# Designing a minibinder for a PadR-family protein

The target is a transcription regulator PadR N-terminal domain-containing protein from Gammaproteobacteria; the sequence used may be a single domain of it.

Target sequence: MSDTEPHLKKFQKELSTGTVSLVLLAVLAQSGEPLYGYQIAKRLEQTGDPLLGGKQSALYPVLRNLSAAGLADSHVEPSVSGPPRRYYRITPLGRRVLAEWRTSWDTTRQSVDAVLEGQLR

The site includes the target's helical residues G37, Y38, S57, Y60 and R64, loop residues Y36, K55 and S79 through P84, and strand residues R85 and R86.

The starting binder has 71 residues: DEPYRIRRYARAMYRYARRNSGNRRLARKLADFVRNARSAEDARDIALDLVASRRFPGDGWRRFYRYLRRI

Co-folded model of the target and the binder:
Amino acid sequence: MSDTEPHLKKFQKELSTGTVSLVLLAVLAQSGEPLYGYQIAKRLEQTGDPLLGGKQSALYPVLRNLSAAGLADSHVEPSVSGPPRRYYRITPLGRRVLAEWRTSWDTTRQSVDAVLEGQLR
Amino acid sequence: DEPYRIRRYARAMYRYARRNSGNRRLARKLADFVRNARSAEDARDIALDLVASRRFPGDGWRRFYRYLRRI
């Protein structure tokens, strides 16, 4: 029985709260085409970080929140060969916000790493 | 209620994938993806996304789509 495991899980959950939004918005921005939810889930798996704890279906409420905030929008496309799909696309506001989020992330990353490196010394 | 509806969507996903692929492991994997949804609305959308992505042969997806609408 590990007495550190509850602390690690709490830390990971706190990290994921804001970082999942950053990553999802970045995935949309990097795509040349609108993406539907499962495509986004697959791309998150390919980036290697299990921010969603292996439960990629948890991306769906985050997409809904990004859409409600105007950072992404969506549309439904009918299909003759399958059921309709909801596609997501980053908005112009979303691109501007993403740029600011990237700068904030870079600053945060550098600050945290500086402390950790000094502590290791 | 919400948890009951999520389970129904997941079961529907399993049965559809099982029937159209004959692959129990695949059907369980897809059903689990639906089951982990945070809401019934999400569970339905996830099930539709999976069918759209997997593209099982034939037009059995139409009957599946109509069934999901009734849940």
């Amino acid at each position: 029985m590990s007495d550190t495991e509850p602390h690690l899980k709490k830390f990971q959950k706190e990290l994921s709260t804001g970082t999942v939004s950053l990553v999802l918005l970045a995935v949309l921005a990097q795509s040349g085409e609108p993406l539907y939810g499962y495509q986004i889930a697959k791309r998150l798996e390919q980036t290697g970080d299990p921010l969603l704890g292996g439960k990629q279906s948890a991306l769906y409420p985050v997409l809904r929140n990004l859409s409600a905030a105007g950072l992404a929008d969506s549309h439904v496309e009918p299909s003759v060969s399958g059921p309709p799909r909801r596609y997501y696309r980053i908005t112009p506001l979303g691109r501007r916000v993403l740029a600011e989020w990237r700068t904030s992330w870079d600053t945060t990353r550098q600050s945290v790493d500086a402390v950790l490196e000094g502590q290791l010394r | 209620d919400e948890p009951y509806r999520i389970r129904r969507y997941a079961r529907a996903m399993y049965r559809y994938a099982r029937r159209n692929s004959g692959n129990r492991r695949l059907a369980r994997k897809l059903a689990d993806f639906v089951r982990n949804a945070r809401s019934a609305e999400d569970a339905r959308d996830i099930a539709l996304d999976l069918v759209a992505s997997r593209r099982f042969p034939g037009d059995g997806w139409r009957r599946f789509y109509r069934y999901l609408r009734r849940i």

All structures here are computed, and each effect on binding is a prediction drawn from a model's assessment of the interface, with nothing measured. Every mutant is compared with the parent sequence, the best design at that point.

## Helix 3 and its neighbours

Problem: Binder S53, in helix 3, rests against target Y36 and Y38. How does S53G fare?

Solution: It ranks worse, and the mutant cannot be placed reliably on the target. Glycine removes the side chain and loosens the backbone, either of which might hurt in this background.

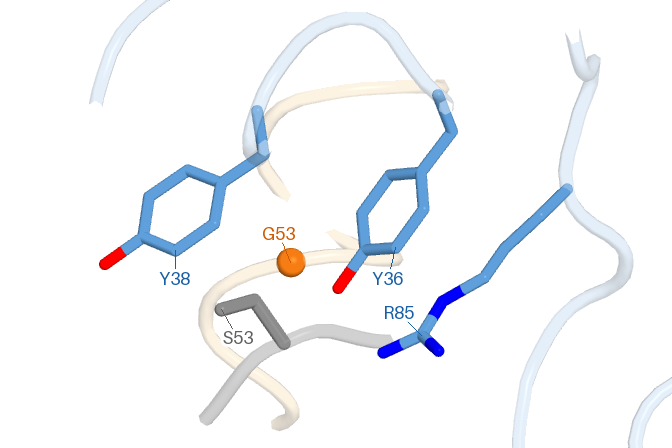
S53G is shown with target Y36, Y38 and R85, the old side chain in gray, the new residue in orange and the target in blue. Here and below, any dashes link polar atoms that lie close in one sampled model; the description keeps to bonds found in a majority of the models.

Problem: Binder S39, in a loop, grazes target R64. Binder A52, in helix 3, lies against target P83 and R85, with a backbone hydrogen bond to the latter. What does S39D/A52V do?

Solution: The pair ranks far worse, leaving the binding position uncertain. Either the added charge or the added bulk could be responsible.

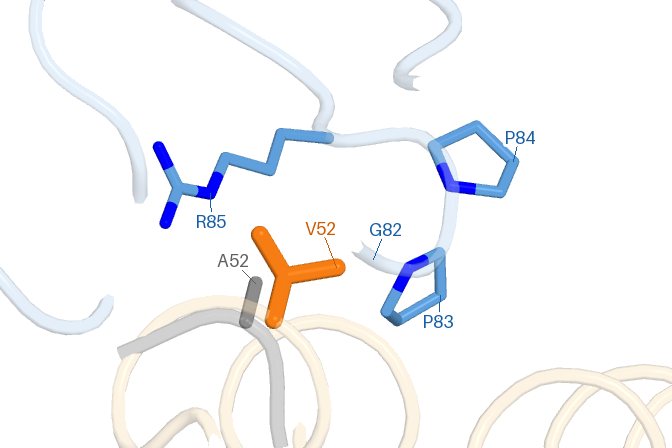
A52V is overlaid on the parent's pose beside target G82, P83, P84 and R85.

Problem: Binder D49, in helix 3, hydrogen-bonds to target Y60 and the backbone of target G37. What follows from D49I?

Solution: The mutant ranks far worse, and no dependable complex emerges. Isoleucine's side chain cannot accept hydrogen bonds, so it probably leaves these polar target groups without a partner.

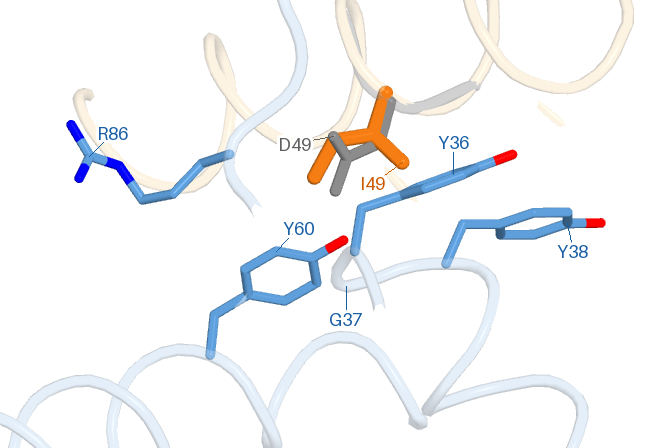
D49I is overlaid on the parent's pose near target Y36, G37 and Y60.

Problem: Binder I46, in helix 3, touches target S57 and Y60, while binder R62, in helix 4, hydrogen-bonds to the backbone of target V80. Where does I46N/R62G rank?

Solution: Far worse, with no clear docking arrangement. Lost nonpolar packing, a lost hydrogen bond and a helix loosened by glycine are all plausible causes, and this mutant cannot separate them.

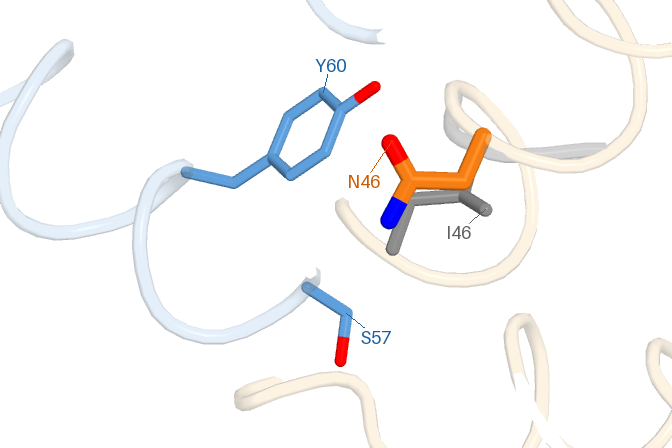
I46N is overlaid on the parent's pose beside target S57 and Y60.

Problem: In helix 3, binder D42 contacts target Y60 and forms a salt bridge with target R64; binder I46 meets target S57 and Y60. How does D42E/I46Q compare?

Solution: It ranks far worse, and its placement is unreliable. The longer acid may fit poorly, or glutamine may be too polar for the tyrosine ring.

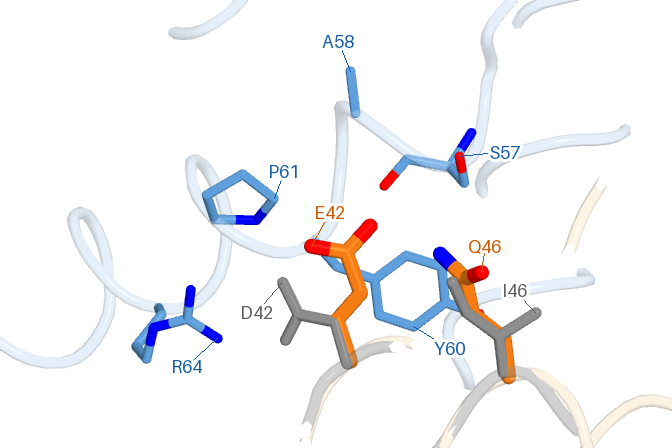
D42E/I46Q is overlaid on the parent's pose near target S57, Y60 and R64.

Problem: Binder A52 sits against target P83 and R85. What happens with A52V alone?

Solution: This mutant also ranks far worse and lacks a trustworthy pose, so valine is harmful without S39D. Its branched side chain probably crowds a spot that suits a methyl group, and it favors helices less than alanine does.

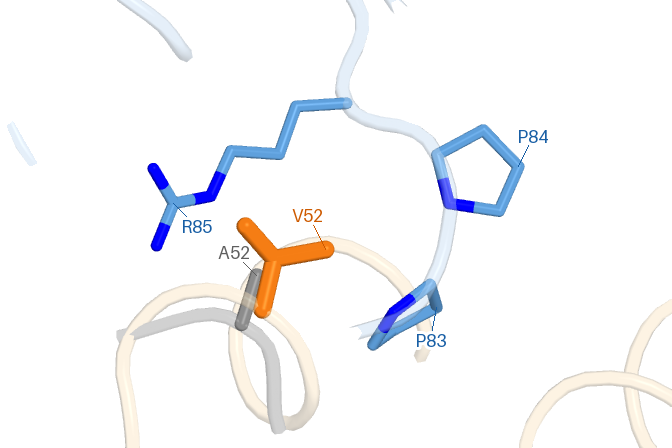
A52V is overlaid on the parent's pose against target P83, P84 and R85.

Problem: Binder L50, in helix 3, leans on target Y38. What is the effect of L50V?

Solution: The ranking is essentially unchanged, and the mutation is not kept. V50 still reaches target Y38, suggesting that a smaller nonpolar group suffices. Elsewhere, binder D42 and Y65 lose their packing against target Y60 and P84, respectively, and binder K29 approaches the like-charged target K42.

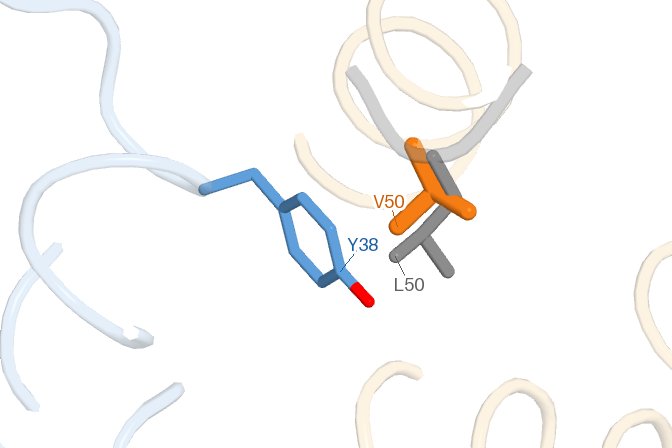
L50V is shown beside target Y38.

Problem: Binder L50 touches target Y38, and binder W61, in helix 4, lies along target S81, G82 and P83. How does L50I/W61S fare?

Solution: It ranks far worse, with no convincing complex. Since position 50 tolerates valine, losing tryptophan's broad ring against the loop is the likelier cause, although neither mutation is tested alone.

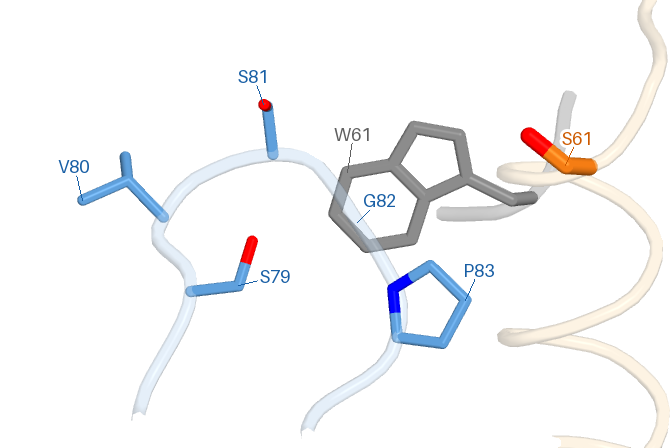
W61S is shown with the target loop from S79 to P83.

## Around target K55, S57 and Y60

Problem: Binder N36, in helix 2, touches target K55 and makes a backbone hydrogen bond to target S57. Binder S53 meets target Y36 and Y38. What does N36E/S53G do?

Solution: It ranks far better and becomes the parent sequence. E36 keeps the old contacts, while G53 only brushes the tyrosines. Binder E41 gains a salt bridge to target R64, and binder D45 and R54 settle against target Y60 and Y38, respectively. Binder F33 and L50 leave target Y38, and binder R38 leaves target P61.

Because S53G alone ranks worse, N36E makes the difference in that background, perhaps through attraction to target K55. Whether glycine helps alongside it is untested.

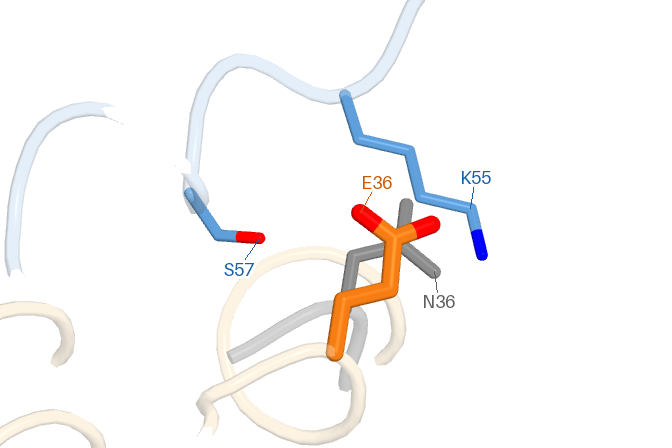
N36E is shown with target K55 and S57.

Problem: Binder E36 contacts target K55 and S57. Binder D49 now rests against target Y36 and Y60 while keeping its hydrogen bonds. Where does E36Y/D49M rank?

Solution: Far worse than the new parent, without a credible pose. Both acids disappear; the D49I result suggests that losing aspartate could be enough, but the tyrosine's share is unknown.

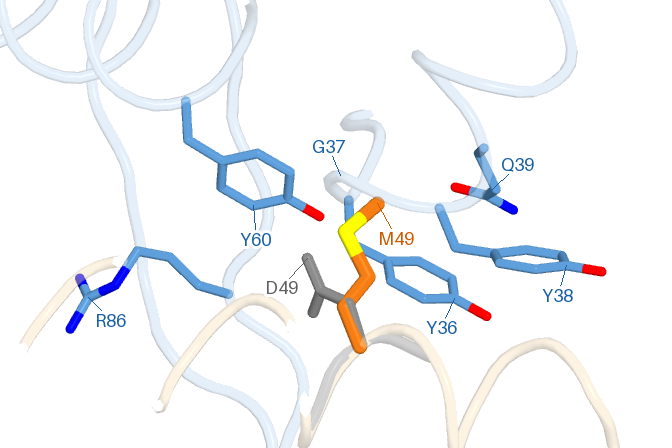
D49M is overlaid on the parent's pose near target Y36, G37 and Y60.

Problem: Binder I46 lies against target S57 and Y60. What follows from I46M?

Solution: The mutant ranks better and is carried forward as the parent sequence. M46 touches the same residues. Binder E36 gains packing and a hydrogen bond with target S57, and binder D45 gains a salt bridge to target R64, while binder A52 loses its backbone bond to target R85. Flexible, unbranched methionine may let the helices settle while preserving nonpolar contact.

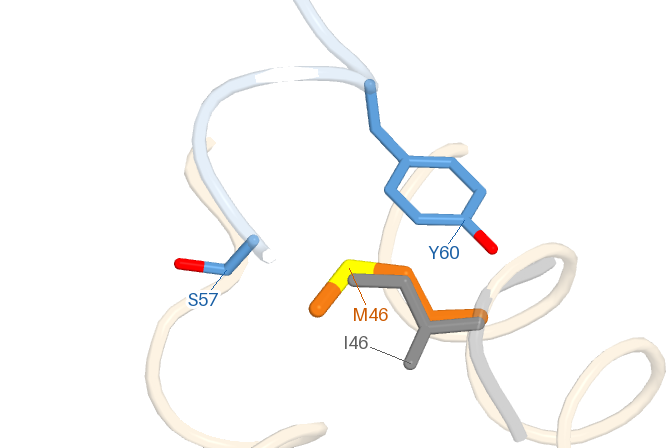
I46M is shown with target S57 and Y60.

Problem: Binder D49 touches target Y36 and Y60, hydrogen-bonding to the latter and to the target G37 backbone. How does D49N compare?

Solution: It ranks far worse. N49 retains only the packing against target Y60, and binder E36 loses its hold on target S57, among other shifts. Asparagine is close to aspartate in size, so the charged carboxylate appears to be what matters.

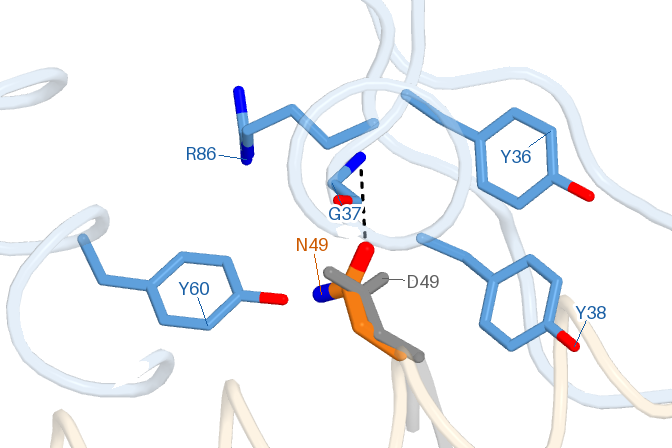
D49N is shown near target Y36, G37 and Y60.

## Helix 1 and the surface around target G37 and Y38

Problem: Binder A17, in helix 1, has no consistent contact with the target. What is the effect of A17V?

Solution: The design ranks far worse, though V17 also stays off the target. Binder F33 and E36 lose contacts with target S57, and binder R38 nears the like-charged target K13, despite some new packing elsewhere. Direct contacts do not explain this; the extra bulk may disturb how the binder's helices fit together.

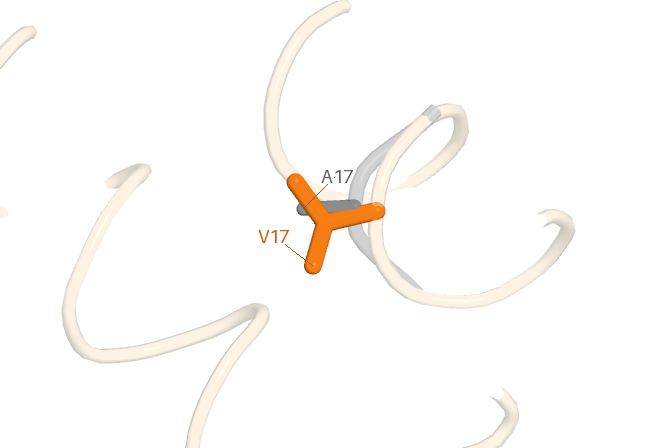
A17V is shown with no target residue close enough to draw.

Problem: In helix 3, binder L48 touches target P83, and binder D49 engages target Y36, G37 and Y60. How does L48A/D49N fare?

Solution: It ranks far worse and cannot be docked with confidence. D49N alone is already very costly, so little can be concluded about L48A.

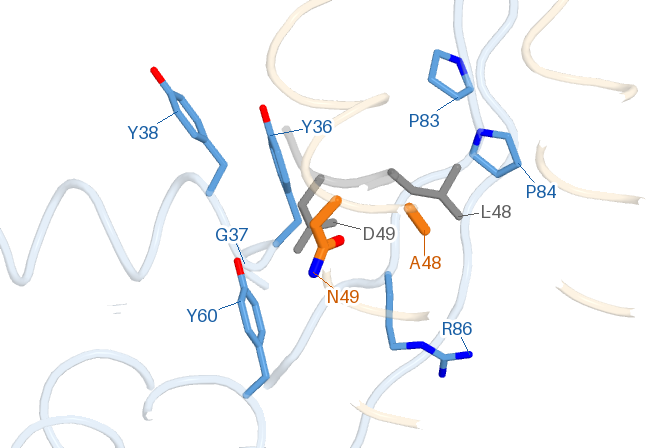
L48A/D49N is shown near target G37, Y60 and P83.

Problem: Binder R54, in helix 3, lies against target Y38. What does R54H do?

Solution: This mutant ranks far worse. H54 makes no lasting target contact, and binder W61 loses touch with target S81. Histidine probably lacks the reach that lets arginine lie along the tyrosine ring.

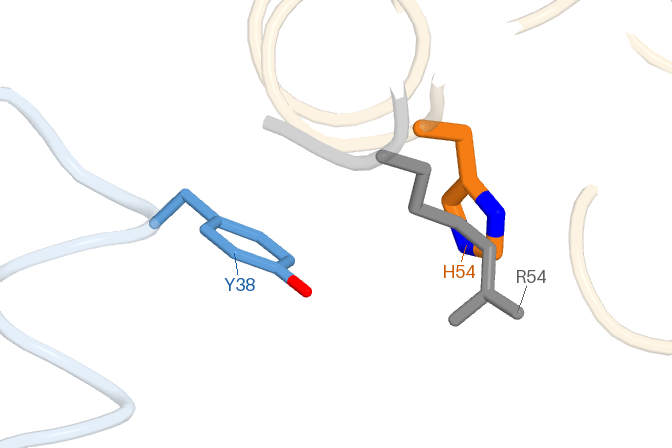
R54H is shown with target Y38.

Problem: Binder P3, early in helix 1, makes no regular target contact. Where does P3E rank?

Solution: About level with the parent sequence, which is retained. E3 likewise stays clear of the target, although binder A52 regains its backbone bond to target R85. This position seems too peripheral for the change to matter.

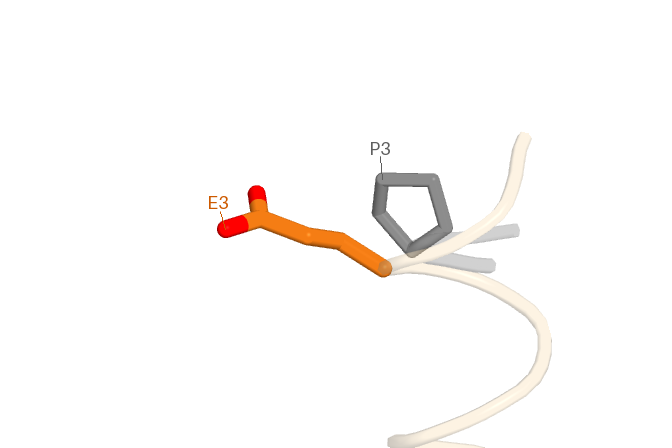
P3E is shown with no target residue near enough to include.

Problem: Binder D49 sits against target Y36 and hydrogen-bonds to target G37 and Y60. What happens with D49S?

Solution: It ranks far worse, and no reliable pose is found. Serine is polar, but its short, neutral side chain probably cannot reproduce the carboxylate's hydrogen bonds.

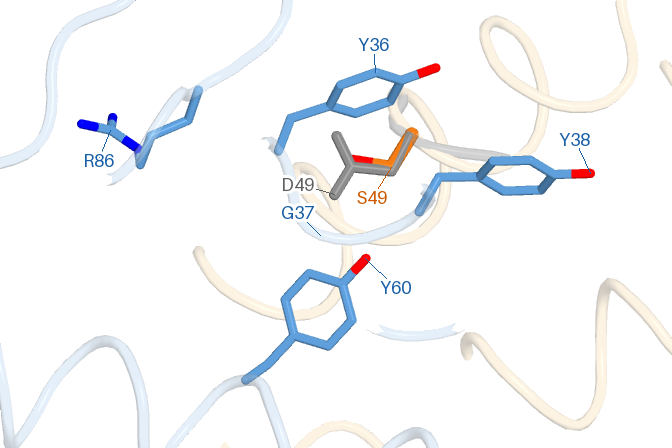
D49S is overlaid on the parent's pose near target Y36, G37 and Y60.

## The whole interface

The best design carries N36E/I46M/S53G. It ranks far better than the start, and its interface is predicted with confidence.

Final sequence: DEPYRIRRYARAMYRYARRNSGNRRLARKLADFVREARSAEDARDMALDLVAGRRFPGDGWRRFYRYLRRI

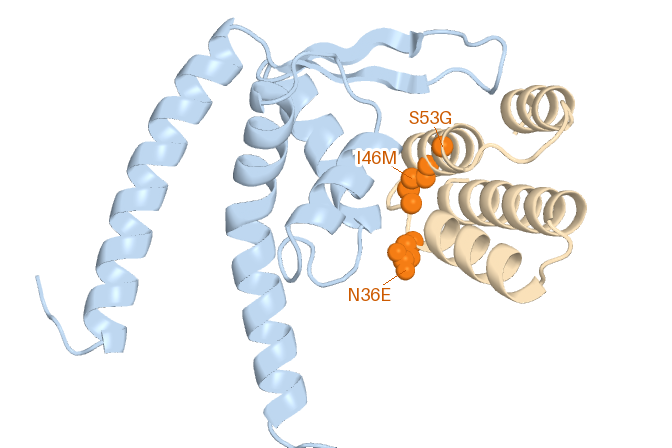
The final complex shows the target in pale blue, the binder in pale orange and the side chains changed from the start as orange spheres.

The predictions favor an interface built on binder helix 3, with aspartate at position 49 hydrogen-bonding to target Y60 and the G37 backbone. Isoleucine, asparagine and serine all rank far worse there. Against target S57 and Y60, binder position 46 does best with flexible, nonpolar methionine, alongside the aromatic binder F33. Glutamate is favored at binder position 36, by target S57, at least together with binder G53.

Around this center, the modelled binder presents acidic E41, D42 and D45 to target R64, and the long R54 side chain to target Y38. The target loop around P83 is met by the binder's small A52, nonpolar L48 and V51, and aromatic W61 and Y65. Of these surrounding positions, only 52 and 54 are tested singly.

The computed rankings tolerate valine at binder position 50 and glutamate at 3. They argue against replacing D49, shortening R54 to histidine, or enlarging A52 or A17 to valine. Polar amides at position 46 and loss of W61 also look unfavorable, though that evidence comes only from paired mutations.